The target is an addiction module toxin of the HicA family.

Target sequence: MTPKLPVISGRDCVKALEKIGYKVVRQRGSHLRLKDTNGKLLPVTVPDHKELRPGLVKKILNDANLTVEELIKLL

Starting nanobody, numbered sequentially along the chain: QVQLVESGGGLVQPGGSLRLSCAASGFTFSDYDMNWVRQPPGKGLEWVSDIEFDGGFTTYVDSVEGRFTIIRDNDKKMVYLQMTSLKTEDTAVYYCAKDPDTPGGPPFDHEGQGTQVTVSS

The predicted pose of the binder on its target:
């Protein structure tokens, strides 16, 4: 059972991912590329937008091996 | 069509060195960041290293920092991974990967067939 997917900004998403070991390796325009310094999780690209589309957040969670509950606790 | 061909793998003892090569074709190589990723036996893919399109910045997973060096040659369309102080935990199939840097896209859009690195006594 998972809680509902939160509505978050790109910056909020990046901060949450950094807490689990991701590092911003570059930024090009609004695109922030993140890679896991532990090497266990897949890279993700997060746009620096005020509100991320739900489908993008779901894809990022899947790539980062995060549940919605875990994401909420990292916000 | 994008083609990445890895080579240079082999069997080495712990503490040894090995240099992997990746030959790229079928895309404008100098437009894309390149990565090494690896797949240890019975495990999923792990990101190892990234090098920016112009060679300006490199990044490494913590476990290999100080031991591995990623290098690119845009004239020859080559990526290399110089590995030193190898450990048994570095045993994996190593893949060269093209970085798409696309929100919602795949982590990497193309990889080669891989080259086996085995670190064992």
């Amino acid at each position: 059972m998972t809680p509902k997917l939160p509505v978050i900004s790109g910056r909020d998403c990046v901060k949450a991912l950094e807490k689990i070991g991701y590092k911003v390796v570059r930024q090009r325009g609004s695109h922030l590329r993140l890679k896991d310094t532990n090497g266990k999780l897949l890279p993700v690209t997060v746009p620096d937008h005020k509100e991320l589309r739900p489908g993008l957040v779901k894809k990022i969670l899947n790539d980062a091996n995060l549940t919605v509950e875990e994401l909420i606790k990292l916000l | 069509q994008v083609q990445l061909v890895e080579s240079g793998g082999g069997l080495v003892q712990p503490g040894g060195s090995l240099r992997l090569s990746c030959a790229a074709s079928g895309f404008t190589f100098s437009d894309y960041d390149m990565n090494w990723v690896r797949q240890p036996p019975g495990k999923g893919l792990e990101w190892v290293s990234d090098i920016e399109f112009d060679g300006g910045f490199t990044t490494y997973v913590d476990s290999v920092e100080g031991r591995f060096t990623i290098i690119r040659d845009n004239d020859k369309k080559m990526v290399y991974l110089q590995m030193t102080s190898l450990k048994t935990e570095d045993t994996a199939v190593y893949y060269c990967a093209k970085d798409p840097d696309t929100p919602g896209g795949p982590p990497f859009d193309h990889e080669g067939q891989g080259t086996q690195v085995t670190v064992s006594s």

All structures and binding effects described here are predicted by computation rather than measured in a laboratory.

Trial 1 makes E52S+D99N in the starting design, and the variant is predicted to bind worse. Binder D99 forms salt bridges with target R26, R33 and K35, while binder E52 only grazes target V25, R26 and R28. The variant cannot be placed reliably on the target. Removing negative charge beside this basic patch is a likely cause, though the two substitutions cannot be judged separately. The starting design stays.

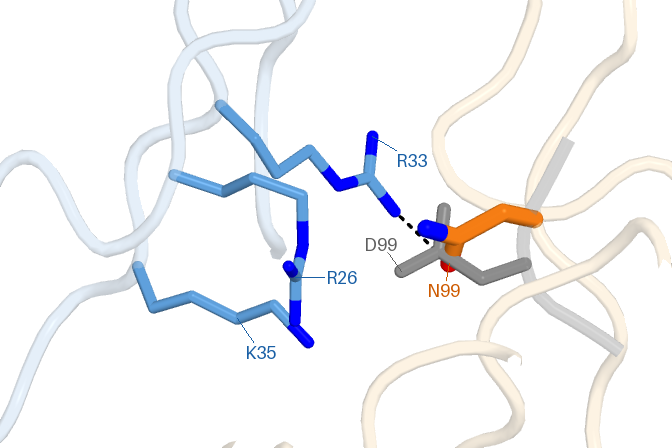
D99N near target R26, R33 and K35, with the old side chain in gray, the new one in orange and target residues in blue. Throughout, dashed lines are the polar contacts of just the one model drawn; the text follows the consensus of the predictions, so the two can differ.

Trial 2 tests P107T, which is predicted to be harmful. The binder's proline rests against target L42, and its backbone hydrogen-bonds to target R33. With threonine, no dependable binding arrangement emerges. Proline's ring restricts the backbone, so it may hold this loop in the shape those contacts need. P107 is retained.

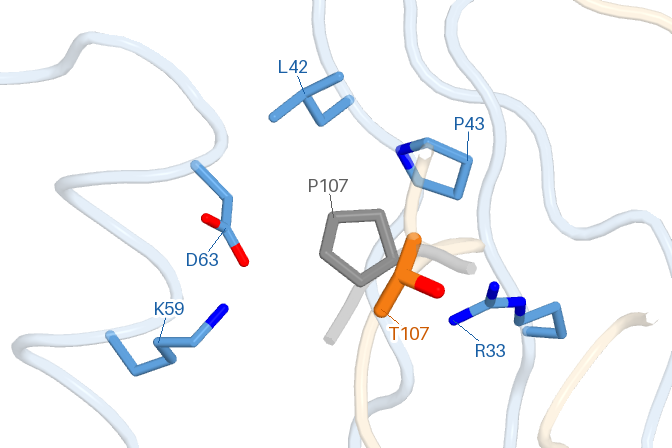
P107T laid onto the earlier design's pose, with target R33, L42, P43, K59 and D63.

In trial 3, D33E is predicted to weaken binding. Binder D33 lies against target R26 and forms salt bridges with it and with target R28. Glutamate keeps the charge but adds a methylene group, and the variant's position on the target becomes uncertain. This suggests that the acid's reach matters here, and aspartate stays.

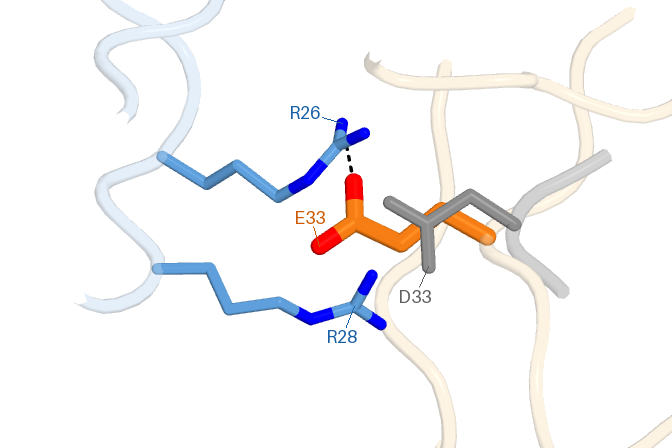
D33E beside target R26 and R28.

Trial 4 introduces P107W, and the result is predicted to bind worse. Tryptophan offers much more hydrophobic surface than proline, but there is no trustworthy model of it taking over the contacts with target L42 and R33. Its bulk may be hard to fit, or, as with threonine, the loop may miss proline's rigidity. The substitution is dropped.

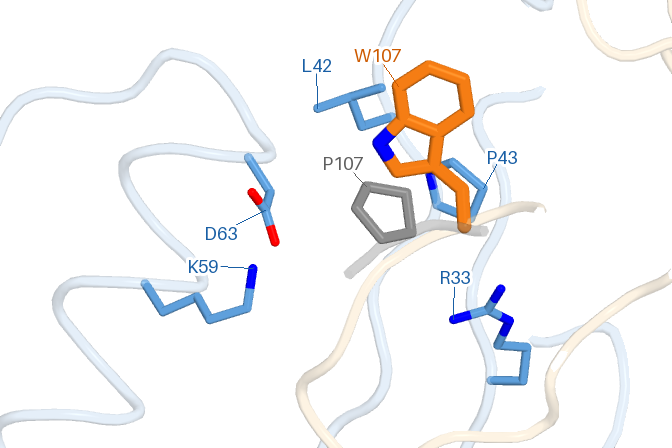
P107W with target R33, L42, P43, K59 and D63.

Trial 5, F57K, is predicted to be helpful. Binder F57 has no consistent contact with the target, whereas lysine hydrogen-bonds to the backbone of target V25. A long, flexible side chain ending in a hydrogen-bond donor can reach a backbone carbonyl that phenylalanine cannot use. That gain appears to outweigh the loss of packing between binder D50 and target K35. The F57K variant becomes the best design so far.

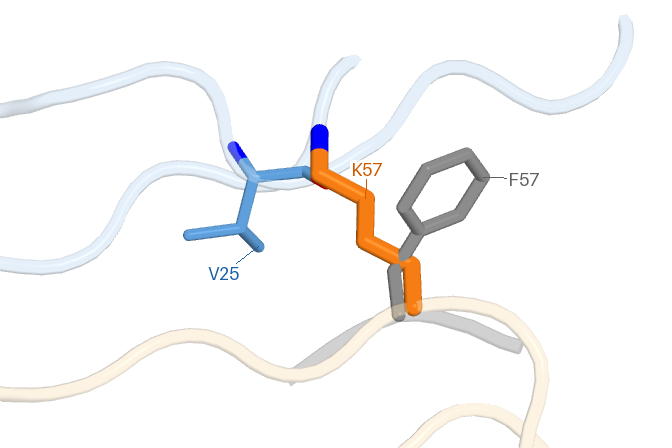
F57K next to target V25.

Trial 6 adds P103S+G104W, a pair predicted to be harmful. Binder P103 nestles against target H31, T45, P47 and L56. Serine still touches T45 and L56 and hydrogen-bonds to H31 and the T45 backbone, while its own backbone bonds to target K59, but it leaves P47. Binder G104 only brushes target L56 and K59, whereas tryptophan lies against target R53, G55 and L56.

Elsewhere, binder P100 gains contact with target R33, but binder W47 loses its backbone hydrogen bond to target G39, and binder D101 loses its salt bridge to target R26 and its packing against R33. The local gains may come at the expense of the wider fit. Neither substitution is kept.

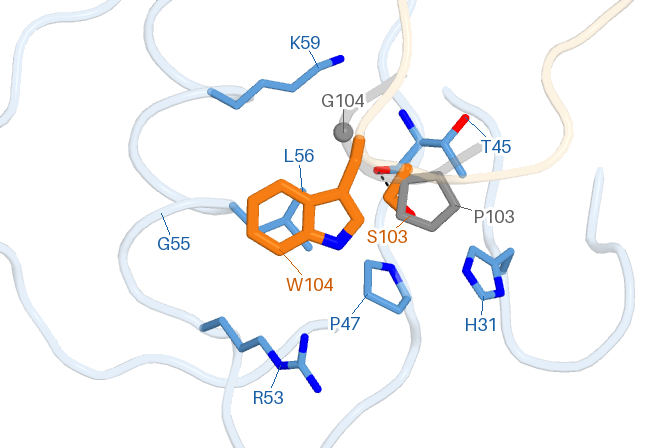
P103S+G104W among target H31, T45, P47, R53, G55, L56 and K59.

With T102N, the variant in trial 7 is predicted to bind far worse. Binder T102 makes only glancing contact with target T45, and asparagine finds no regular partner. The larger changes lie elsewhere: binder K57 loses its hydrogen bond to target V25, and binder D101 loses its salt bridge to target R26 and its packing against target R33. New packing of binder D50 and P100 against target K35 and R33, respectively, does not compensate. Threonine branches close to the backbone and may help shape the loop. The substitution is discarded.

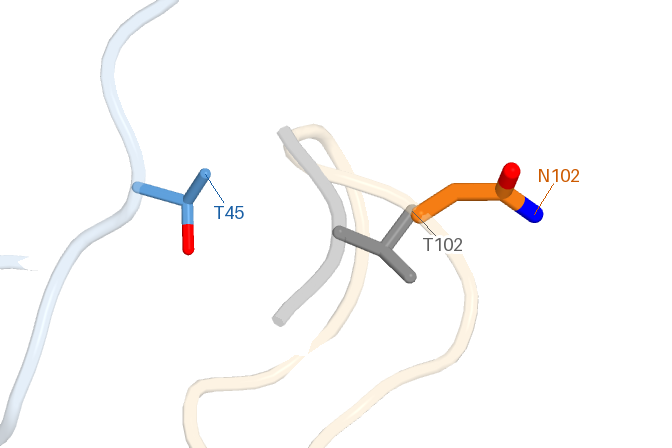
T102N near target T45.

Trial 8 combines D33N+P107L and is predicted to be very harmful. Asparagine removes the charge that pairs binder D33 with target R26 and R28, while leucine replaces the proline that contacts target R33 and L42. The resulting complex is too uncertain to read new contacts from. Either substitution could be responsible, and neither is carried forward.

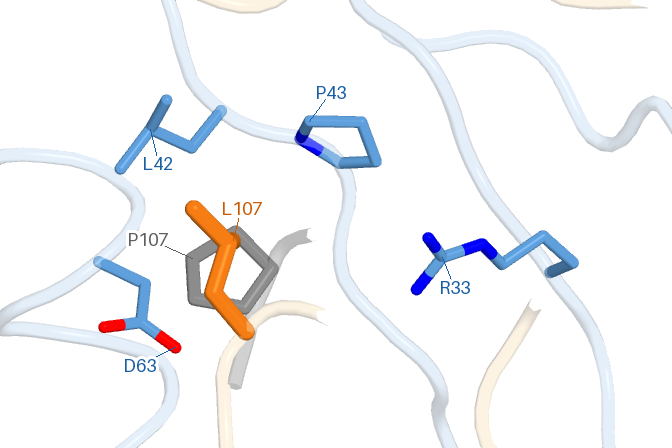
The P107L substitution of the pair, with target R33, L42, P43 and D63.

Trial 9 makes P107L alone, and this variant is also predicted to bind far worse. Leucine might seem a natural partner for target L42, yet the binder again has no reliable placement. P107L is therefore enough for a large predicted loss without D33N, which suggests that hydrophobicity cannot stand in for proline's geometry. The best design so far is unchanged.

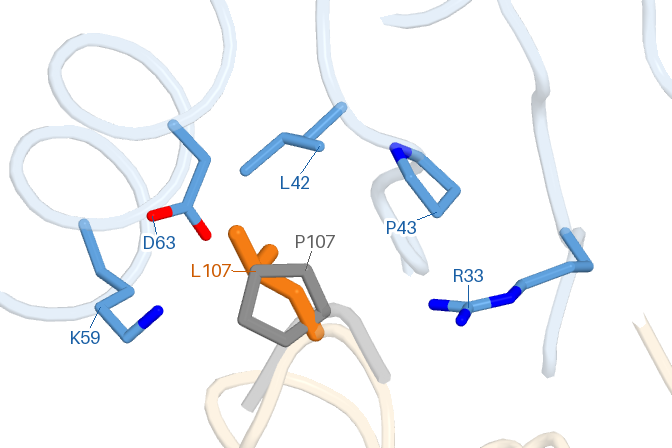
P107L with target R33, L42, P43, K59 and D63.

Trial 10 returns to P107T, now alongside K57, and it is predicted to be strongly harmful. As before, the proline's contacts with target R33 and L42 give way to an ill-defined complex. The benefit of K57 does not make this position more tolerant, so proline stays.

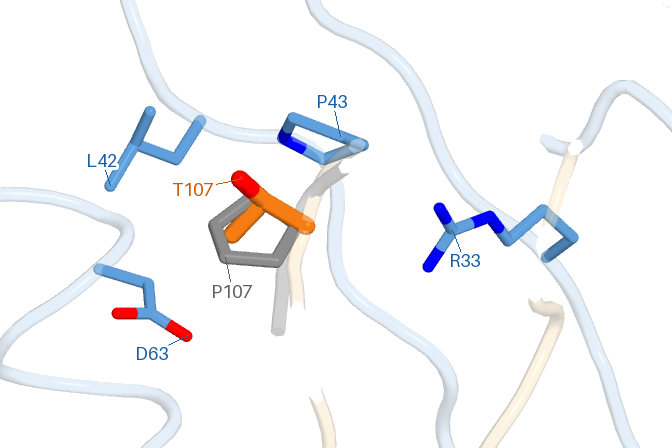
P107T beside target R33, L42, P43 and D63.

In trial 11, N35F is predicted to make binding much worse. Binder N35 hydrogen-bonds to target K35. Phenylalanine cannot accept that bond and needs considerably more room, either of which could explain why the variant settles into no clear position on the target. N35 is kept.

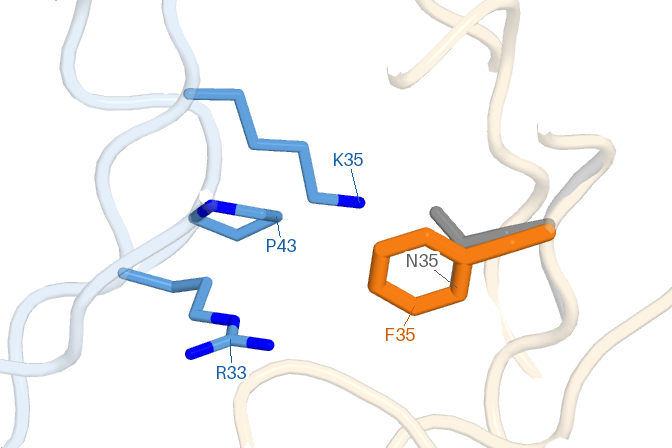
N35F near target R33, K35 and P43.

Trial 12 makes F53R, and the variant is predicted to bind better. Both the old phenylalanine and the new arginine lie against target R28, but arginine also brings a positive charge close to another, and binder E46 loses its contact with target G39. Arginines can stack through their flat guanidinium groups despite their like charges, although the contacts do not really explain the gain. The best design so far now carries F53R+F57K.

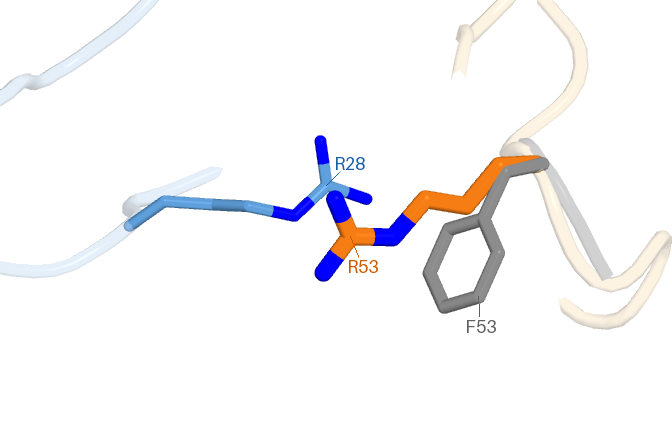
F53R next to target R28.

Trial 13 tests D101N, which is predicted to be harmless, leaving binding about the same. Asparagine preserves the packing of binder D101 against target R33 and its hydrogen bond to target T45, but gives up the salt bridge to target R26. That bridge appears dispensable, perhaps because binder D33 and D99 already pair with the same arginine. With no advantage predicted, D101 stays.

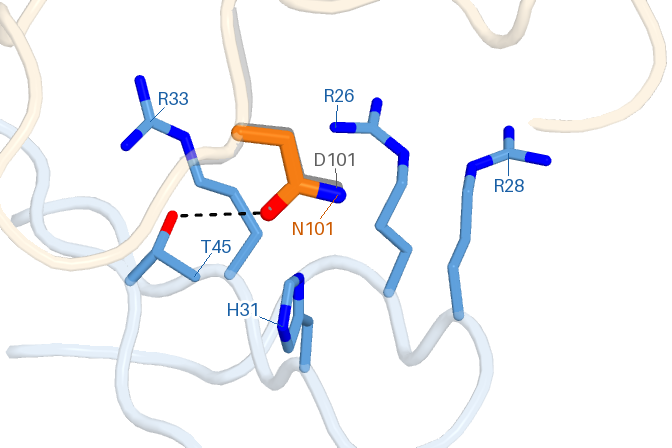
D101N among target R26, R28, H31, R33 and T45.

For trial 14, D33N+P103F, the prediction is far worse binding. Binder N33 still touches target R26 but lacks the aspartate's salt bridges to target R26 and R28. Phenylalanine at binder position 103 keeps contact with target H31, T45 and P47 and loses L56. Binder R53 also stops packing against target R28. The missing charge and the altered loop fit are both plausible causes, and the pair is set aside without showing which matters more.

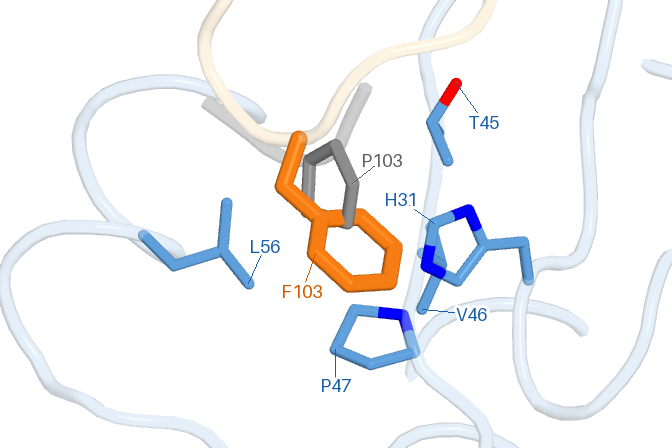
P103F with target H31, T45, V46, P47 and L56.

Trial 15 tries P103Y, and it is predicted to be harmful. Tyrosine touches the same target residues as proline: H31, T45, P47 and L56. Nearby, however, binder D101 loses its packing against target R33 and its hydrogen bond to T45, even as binder E46, V61 and P100 gain contact with target G39, T37 and R33, respectively. Replacing the compact proline ring may shift the loop, an idea that also fits the variants containing serine or phenylalanine here. P103 remains.

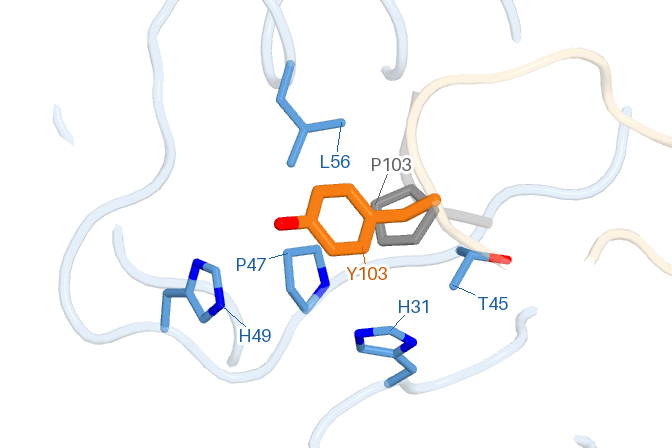
P103Y with target H31, T45, P47, H49 and L56.

Trial 16 introduces P100S+T102V, and together they are predicted to be helpful. Binder P100 scarcely reaches target R33, whereas S100 hydrogen-bonds to it through the backbone. Binder V102, like the threonine it replaces, only skims target T45. Between them, binder D101 trades its packing against R33 and its bond to T45 for a backbone hydrogen bond to target H31, and binder E46 regains contact with target G39.

Serine may let the backbone turn toward the target, while valine keeps the branched shape that asparagine lacked at position 102. Neither can be credited alone. Both join F53R+F57K in the best design so far.

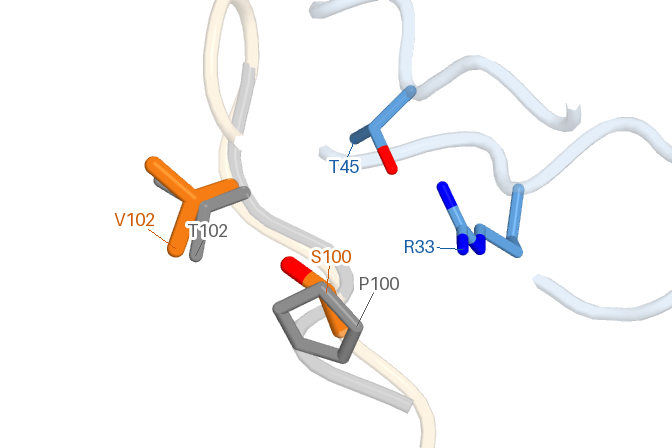
P100S+T102V near target R33 and T45.

In trial 17, the R53Y variant is predicted to bind worse. Tyrosine maintains the packing against target R28 and removes the close approach of like charges, and binder E52 even gains a salt bridge to R28. These contacts do not account for the loss. Still, arginine has now fared better than both phenylalanine and tyrosine at this position, and it is retained.

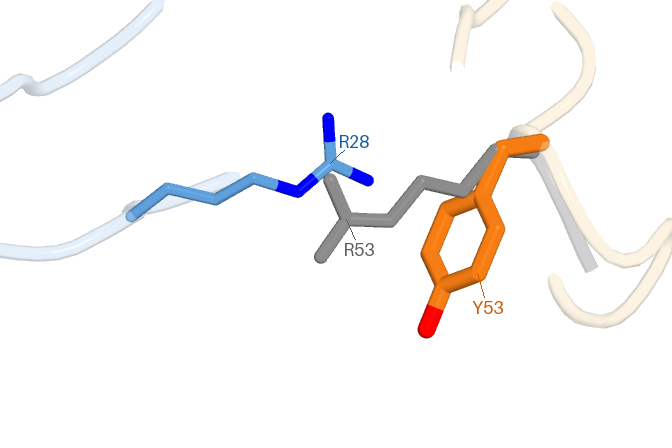
R53Y beside target R28.

Trial 18 makes P107I, which is predicted to be very harmful. Isoleucine keeps the backbone hydrogen bond to target R33 and extends the packing from target L42 to P43 and D63. Elsewhere, binder W47 and V61 gain contact with target P43 and G39, respectively. But W47 loses its backbone hydrogen bond to G39, and binder E46 loses both its packing and its salt bridge with target K40. Without proline, the loop may seat the binder differently and disturb these polar contacts. The substitution is dropped.

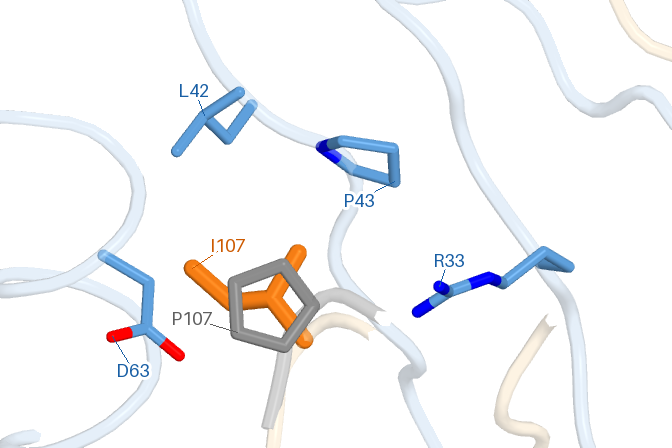
P107I with target R33, L42, P43 and D63.

Trial 19 tests D50I, and the variant is predicted to bind much worse. Binder D50 forms salt bridges with target R26 and K35, while isoleucine merely rests against target V25. Binder E46 also loses its hold on target K40. Target R26 picks up a backbone hydrogen bond from binder S100 and a salt bridge from binder D101, but these apparently cannot replace an acid positioned between the two basic residues. D50 stays.

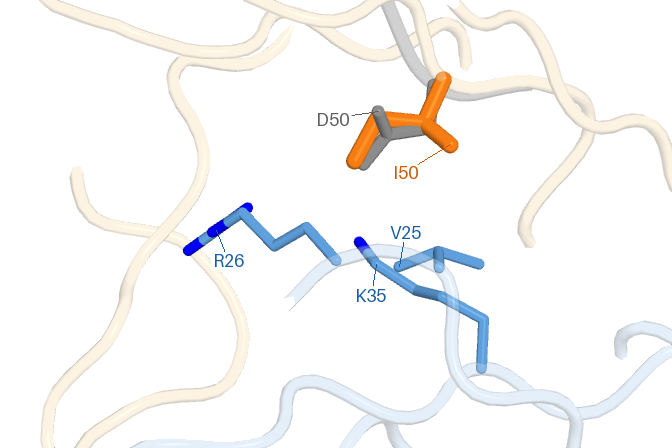
D50I near target V25, R26 and K35.

The best design overall carries F53R+F57K+P100S+T102V. It is predicted to bind far better than the starting design, and its interface is modelled with confidence.

Final sequence: QVQLVESGGGLVQPGGSLRLSCAASGFTFSDYDMNWVRQPPGKGLEWVSDIERDGGKTTYVDSVEGRFTIIRDNDKKMVYLQMTSLKTEDTAVYYCAKDSDVPGGPPFDHEGQGTQVTVSS

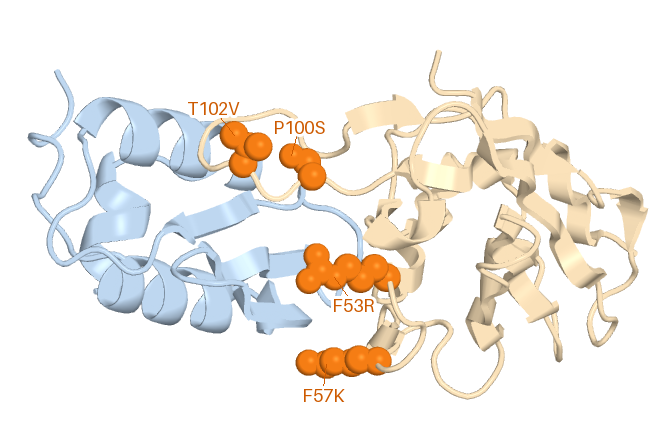
The whole final complex, with the target in pale blue, the binder in pale orange and the side chains that differ from the start as orange spheres.

Against this target, the predictions favor a binder that meets the basic strand residues R26, R28, R33 and K35 with well-placed acids. Binder D33, D50 and D99 supply them, supported by E52, while binder E46 pairs with target K40 in a neighboring loop. Position 33 favors the short reach of aspartate, and position 35 a small polar side chain that can hydrogen-bond to target K35. The charge at binder position 101 appears optional. Binder W47 and D62 add backbone hydrogen bonds to target G39 and T37, though neither position is varied here.

In the binder's long loop, the predictions favor proline at 103, against target H31, T45, P47 and L56, and especially at 107, beside target R33 and L42. They also favor serine at 100 together with valine at 102. Outside that loop, they prefer lysine at 57, which reaches the backbone of target V25, and arginine at 53 against target R28, despite the target's positive charge.

The changes predicted to be worth avoiding are replacing P103 or P107, stripping charge from the central acids, lengthening D33, putting asparagine at 102, and placing an aromatic ring at 35 or 53. Extra contacts at a substituted residue are a poor guide on their own, since the modelled benefit depends on what the rest of the interface keeps.